Designing a minibinder for a bacterial plasmid stabilization protein

The target is a bacterial plasmid stabilization protein.

Target sequence: MKVRLEMTRPALKDLARLDRITRERVVAALERLTQHPETVDLKKLEGTTDIWRYRVGDWRVILRFDREKGILYVLHVKHRREAYRG

Starting minibinder: QEIDPNFPADDPDGFGEAILLIAQLKASVPDDDVEEELELIRNAAVENAGGDEEKMNSPSARKAMAAARRILEAAAAQ

This is the structural model for those sequences.
Amino acid sequence: MKVRLEMTRPALKDLARLDRITRERVVAALERLTQHPETVDLKKLEGTTDIWRYRVGDWRVILRFDREKGILYVLHVKHRREAYRG
Amino acid sequence: QEIDPNFPADDPDGFGEAILLIAQLKASVPDDDVEEELELIRNAAVENAGGDEEKMNSPSARKAMAAARRILEAAAAQ
């Protein structure tokens, strides 16, 4: 089954708050996730069944994987200082 | 209809799940060199685990690599 990436409204709001250069870097990183997933720093968050963290420099892309639908939802884009547990 | 809805519950680090997710993402951009792709997945999983190659020896990692092979072979045959 193919897996596709979908943006959530909260993630779109997070992207809109970034400066243009950072936003372009995160968007390029999301494209890299779909095209070259073996090159990305992707980890499942401890204590969850379906939450993943994709590290992009100082930023963390928070994802939810719906295995039944084959959809990887982008939930948030946060700075590493906001990710106090990891 | 999911590729691996019954992935082993004994994967507490999500190491095997990471292998499987990367394989599922790569199936969307298939390459006919399945052995090279599996090597890339293995290397990515180990690197993301801080270089801990011992994690590849776990039952969950072995099952995930076998599932990854099936996923990539099916994608390449399309």
């Amino acid at each position: 089954m193919k897996v596709r990436l979908e943006m959530t409204r909260p993630a779109l709001k997070d992207l809109a708050r970034l400066d243009r250069i950072t936003r372009e870097r995160v968007v390029a990183a999301l494209e890299r996730l779909t095209q070259h997933p073996e090159t990305v720093d992707l980890k499942k968050l401890e204590g969850t069944t379906d939450i993943w963290r994709y590290r992009v420099g100082d930023w963390r892309v928070i994802l939810r994987f719906d295995r039944e639908k084959g959809i990887l939802y982008v939930l948030h884009v946060k700075h590493r200082r906001e990710a106090y547990r990891g | 209809q999911e590729i691996d809805p019954n992935f082993p519950a004994d994967d507490p680090d999500g190491f095997g799940e990471a292998i499987l997710l990367i394989a599922q993402l790569k199936a969307s951009v298939p390459d006919d060199d399945v052995e090279e792709e599996l090597e890339l997945i293995r290397n990515a999983a180990v690197e993301n685990a801080g270089g801990d190659e011992e994690k590849m020896n776990s039952p969950s990692a072995r099952k995930a690599m076998a599932a990854a092979r099936r996923i990539l072979e099916a994608a390449a045959a399309q």

All structures and binding outcomes here come from a prediction model, not from measurement.

1. The first candidate combines P5→S, at a binder loop position with no lasting target contact, and Q24→L in helix 1, where glutamine rests against target V3. The pair is computed to be favorable and becomes the parent sequence. S5 stays clear of the target, while L24 meets both M1 and V3. Leucine plausibly suits these nonpolar neighbors, although neither mutation is tested alone.

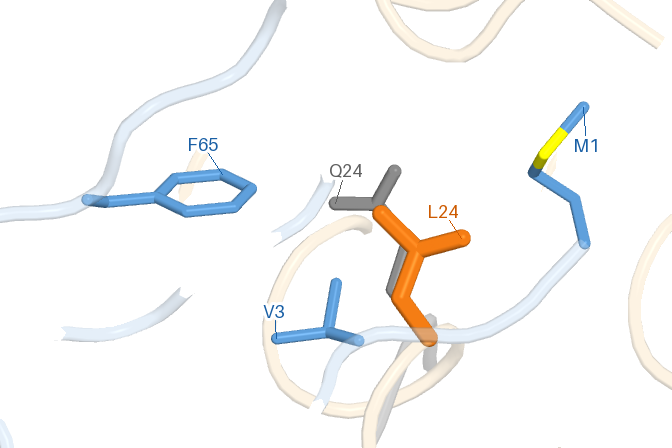
Q24→L near target M1, V3 and F65, with the old side chain gray, the new one orange and target residues blue. Each close-up shows one of several predicted models, with close polar atoms joined by dashes; the discussion ignores those that don't recur across predictions.

2. L21→I alters a helix 1 residue nestled against target L42, W52 and F65. This is computed to be unfavorable, so the parent sequence stays. I21 keeps the aromatic partners but loses L42. Binder E17 stops leaning on target K44, and binder L25 trades target L72 for L33, suggesting that the branching change disturbs neighboring packing in this background.

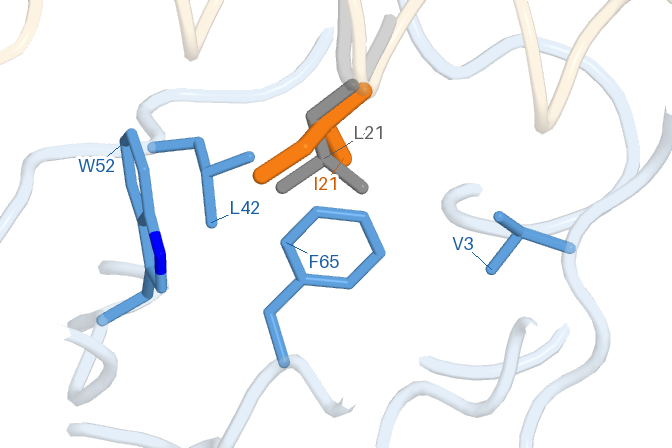
L21→I with target V3, L42, W52 and F65.

3. A18→F enlarges a helix 1 residue touching target W52, and A44→G trims a helix 2 residue touching target E38. Together they are computed to be neutral and are not kept. F18 reaches L42 as well as W52, but G44 only grazes E38, and binder I3, L21 and V29 lose contact with target M1, L42 and Q35, respectively. Gains and losses may cancel.

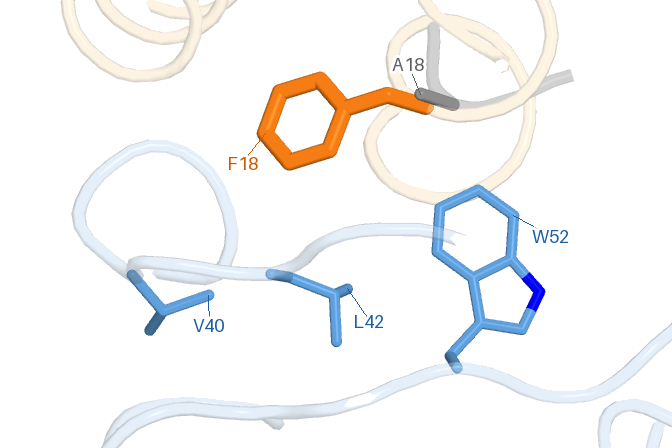
A18→F with target V40, L42 and W52.

4. G14→E replaces a loop glycine that brushes target K44 and W52. It comes with E17→N in helix 1, where glutamate lies against both and forms a salt bridge with K44. The computed effect is strongly unfavorable, and the candidate is dropped. No reliable binding arrangement emerges. Losing the charge pair or crowding the loop could each be responsible.

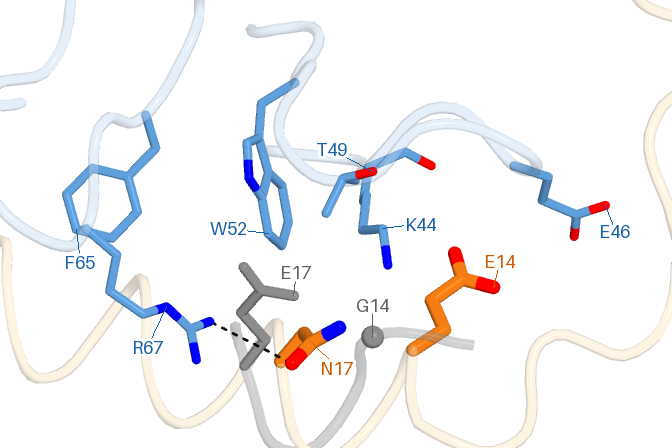
G14→E and E17→N with target K44, E46, W52, F65 and R67.

5. G14→M changes that same glycine, beside target K44 and W52, on its own. It is computed to be highly unfavorable and is discarded. M14 touches target K44 and E46, but the binder shifts and its I3 leaves target M1. Both replacements tried here add a side chain, so the loop may need glycine's small size or backbone freedom.

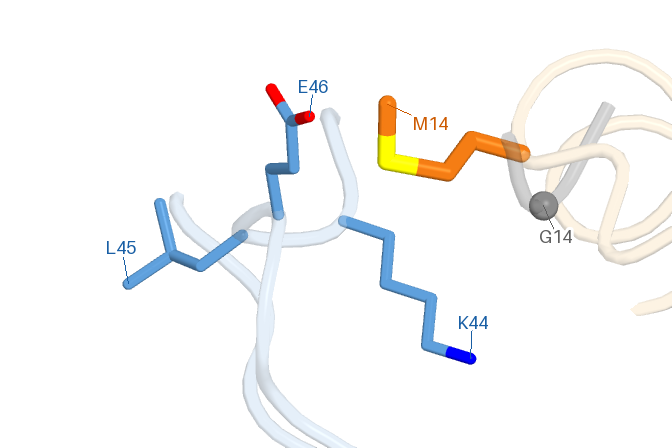
G14→M with target K44, L45 and E46.

6. A27→D puts a charge on helix 1, where alanine skims target M1 and K2. The result is computed to be very unfavorable, leaving the parent sequence in place. The binder docks differently, with D27 forming a salt bridge to target R60. A new charge pair evidently need not help when it comes with a different binding mode.

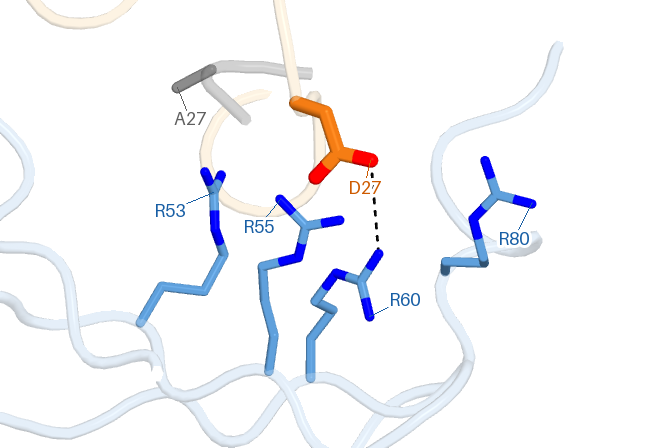
A27→D with target R53, R55, R60 and R80, the old binder overlaid on the new pose.

7. This candidate pairs L21→I, at the leucine touching target L42, W52 and F65, with A44→G, at the alanine against target E38. The combination is computed to be favorable, and both mutations enter the parent sequence. I21 holds W52 and F65, G44 has little contact with E38, and binder L25 gains target L33 without losing L72. Only G44 separates this from candidate 2, so it helps alongside I21, perhaps by letting the helices settle differently.

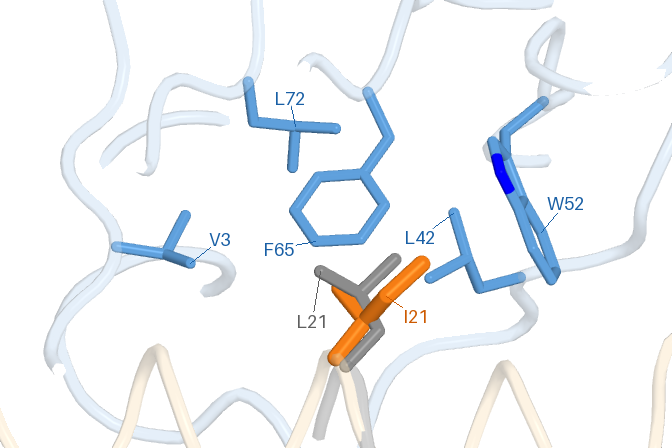
L21→I with target V3, L42, W52, F65 and L72.

8. P8→S changes a binder loop residue with no persistent target contact. It is computed to make essentially no difference and is not retained. Serine also stays off the target, consistent with a tolerant position.

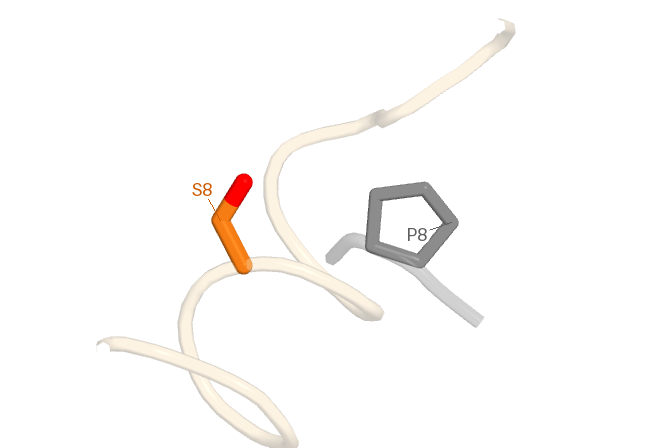
P8→S, with the old binder overlaid on the new pose and no target residue close enough to draw.

9. Next come D13→S, in a loop that grazes target K44; A18→V, against target W52; and L24→F, where leucine contacts target M1 and V3 and shares a backbone hydrogen bond with V3. The set is computed to be strongly unfavorable and is abandoned. The complex has no dependable predicted geometry. Valine's weaker helix preference or phenylalanine's bulk might contribute, but the causes cannot be separated.

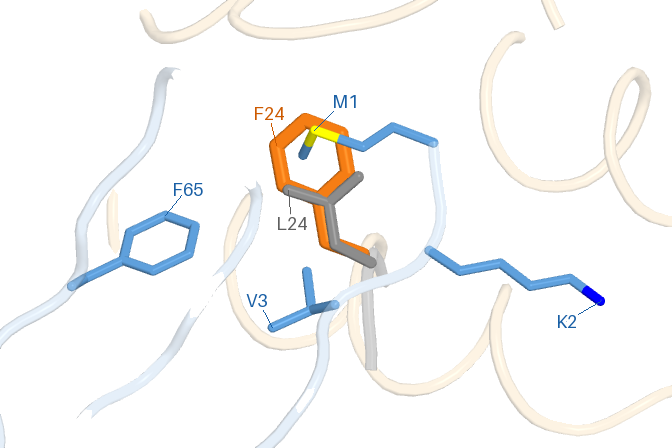
L24→F with target M1, K2, V3 and F65.

10. L24→Q restores glutamine beside target M1 and V3, while N48→I replaces a helix 2 asparagine that hydrogen bonds to the backbone of target V40. Computed to be markedly unfavorable, this pair is not adopted. Q24 keeps its V3 contacts but loses M1, and I48 lies against target K43. Isoleucine's side chain cannot hydrogen bond, so both mutations plausibly cost something.

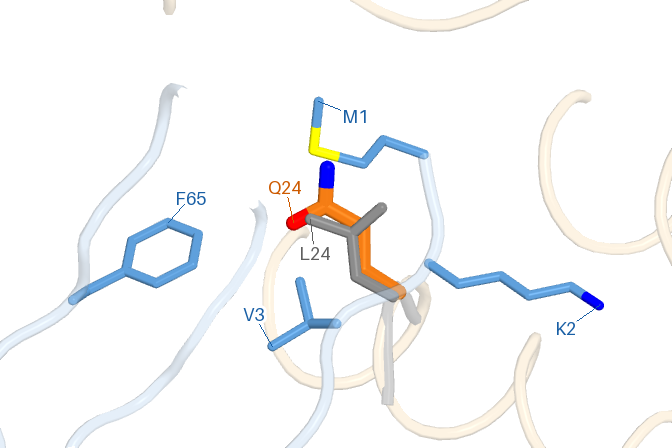
L24→Q with target M1, K2, V3 and F65.

11. E17→M replaces the glutamate that touches target W52 and forms salt bridges with target K44 and R67. I71→Y enlarges a helix 4 residue just within reach of target M1. The candidate is computed to be unfavorable, and the parent sequence stands. M17 contacts W52, F65 and R67, and Y71 meets M1, yet the added packing apparently fails to replace the charge pairing.

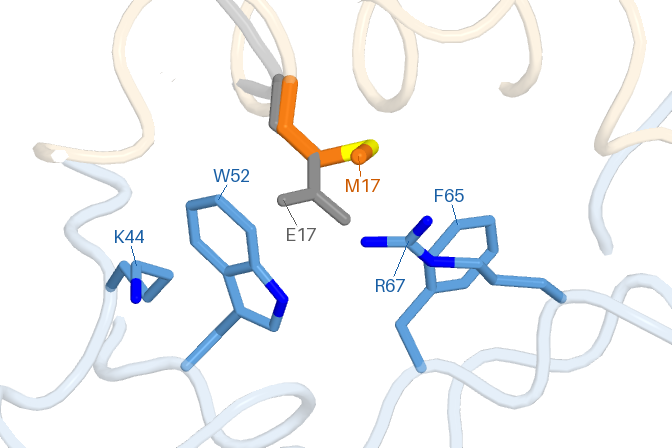
E17→M with target K44, W52, F65 and R67.

12. I21→V shortens the residue against target W52 and F65, S28→D replaces a helix 1 serine hydrogen bonded to the target V3 backbone, and L40→H changes a helix 2 contact with target E38. The outcome is computed to be very unfavorable, and none is kept. V21 and H40 retain those partners, whereas D28 only brushes target K2 and V3. The lost hydrogen bond is a reasonable suspect, though it is not isolated.

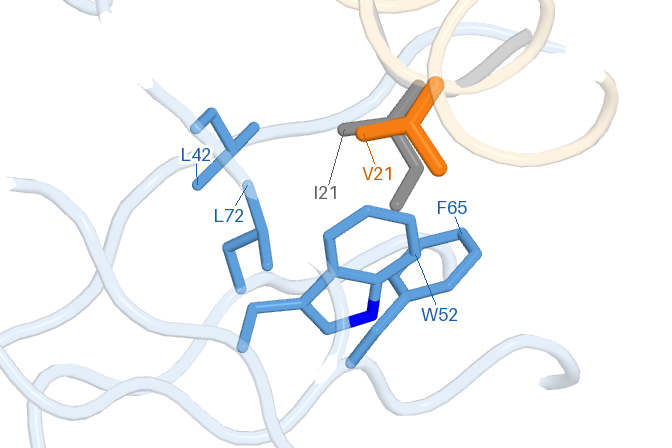
I21→V with target L42, W52, F65 and L72.

13. I21→L, beside target W52 and F65, joins I22→L, a helix 1 position against target P37 and E38, and N48→I, at the asparagine bonded to the target V40 backbone. These are computed to be highly unfavorable and are set aside. The binder's placement becomes uncertain. N48→I also appears in candidate 10, which casts suspicion on it without clearing the other mutations.

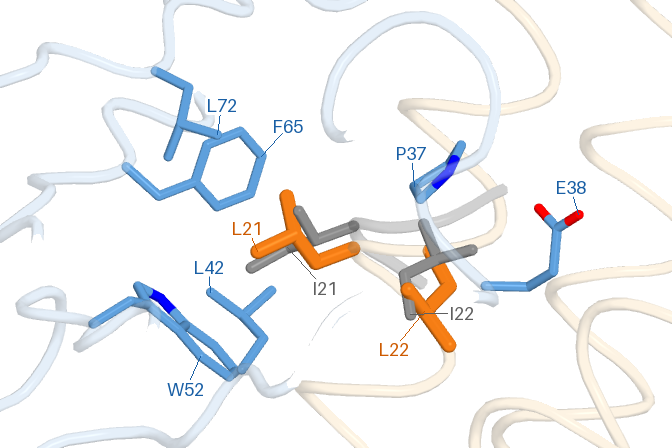
I21→L and I22→L with target P37, E38, L42, W52, F65 and L72.

14. A18→L enlarges the residue touching target W52, and I22→D replaces the isoleucine against target P37 and E38. The pair is computed to be strongly unfavorable, so the parent sequence is unchanged. No trustworthy complex is predicted. Aspartate would remove nonpolar contact and put a negative charge beside E38, a likely problem, although L18 may contribute.

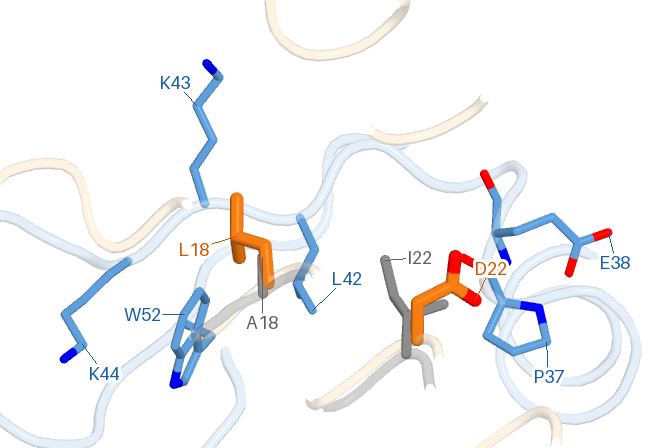
A18→L and I22→D with target P37, E38, L42 and W52, the variant overlaid on the earlier pose.

15. F7→H alters a loop residue that lightly contacts target R67, and A27→I enlarges the alanine against target K2. This candidate is computed to be markedly unfavorable and is dropped. H7 leaves the target, while I27 keeps K2. Binder E17 loses its salt bridge to R67, L24 its backbone bond to target V3, and L25 its contact with target L33. Extra bulk at 27 may unseat helix 1, but H7 could also matter.

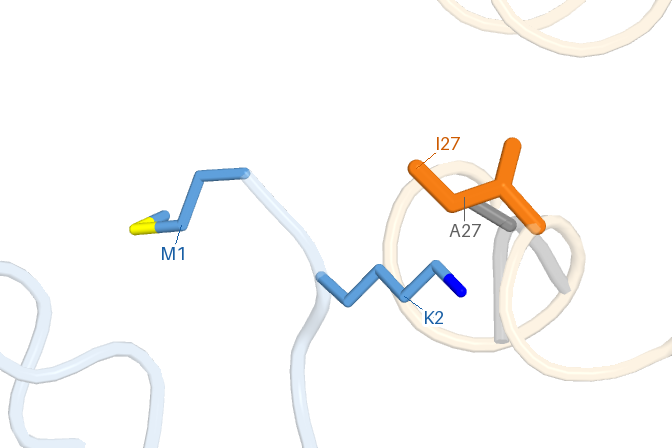
A27→I with target M1 and K2.

16. D31→S removes a charge from a binder loop position that makes no stable target contact. The mutation is computed to be favorable and joins the parent sequence. S31 does not engage the target either, so contacts do not explain the gain.

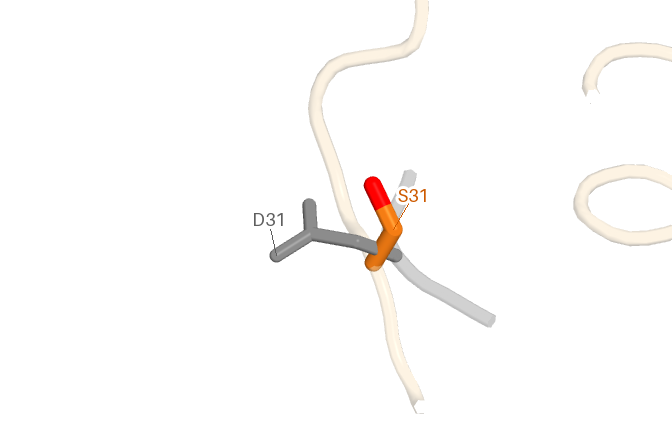
D31→S, with no target residue close enough to draw.

17. P8→S in the loop and A64→G in helix 4, both away from the interface, accompany A18→F at the alanine touching target W52. The trio is computed to be favorable and becomes the parent sequence. F18 spans target L42 and W52, binder E17 and L24 gain target F65, and A27 gains contact with target K2. Binder F7 loses target F65 and R67, and E17 loses its salt bridge to R67. Fuller nonpolar packing may explain the gain, but F18 cannot take sole credit, particularly given the neutral candidate 3.

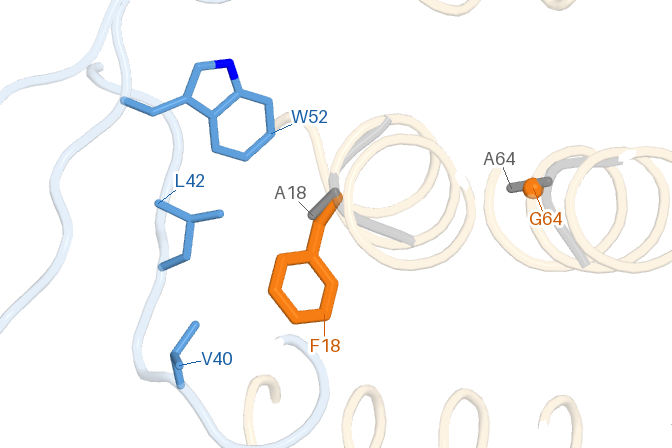
A18→F and A64→G with target V40, L42 and W52.

18. L24→V shortens a leucine that contacts target M1, K2, V3 and F65 and shares a backbone bond with V3, while A27→M lengthens the alanine against K2. The pair is computed to be unfavorable and is not carried forward. V24 now meets target R4 and G70, and M27 meets R4. Binder E17 regains its salt bridge to target R67, but L25 and S28 lose V3, suggesting that helix 1 and the target's N-terminal segment slip out of alignment.

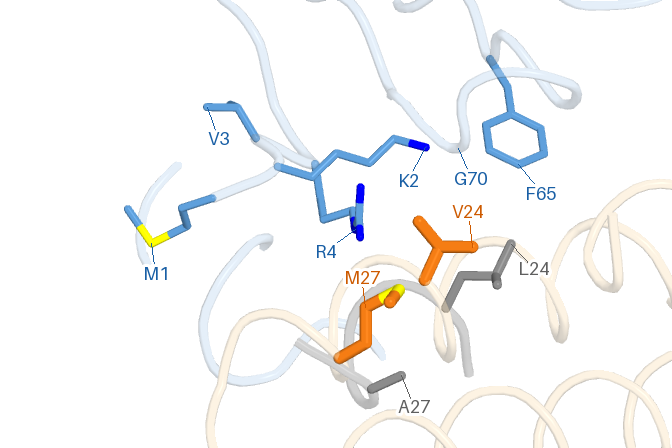
L24→V and A27→M with target M1, K2, V3, R4, F65 and G70.

Candidate 17 is the best overall, carrying P5→S, P8→S, A18→F, L21→I, Q24→L, D31→S, A44→G and A64→G. Its interface is modelled with confidence, and it is computed to be far more favorable than the start.

Final minibinder: QEIDSNFSADDPDGFGEFILIIALLKASVPSDDVEEELELIRNGAVENAGGDEEKMNSPSARKGMAAARRILEAAAAQ

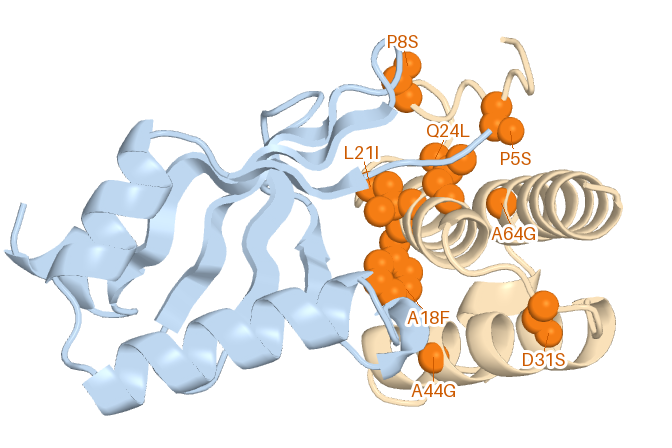
The final complex, with the target pale blue, the binder pale orange and side chains that differ from the start as orange spheres.

The predictions favor a largely nonpolar face on binder helix 1. F18 and I21 together cover target L42, W52 and F65, with I21 favored in the company of binder G44. I22 meets target P37 and E38, L24 meets the target's N-terminus and F65, and L25 meets target V3, L33 and P37. From helix 2, L40 rests against target E38.

Polar anchors surround this face: acidic E17 pairs with target K44, and basic K26 with target E38. In the final model, the side chains of binder S28 and N48 hydrogen bond to the target backbone at V3 and L42, and S5 makes a backbone hydrogen bond with target R67.

The predictions also favor keeping binder G14 and A27 small. They argue against removing the charge at 17, placing an acid at 22, or replacing L24, S28 or N48, although those warnings come from combined mutations. Extra contacts are not expected to help if they pull helix 1 out of position.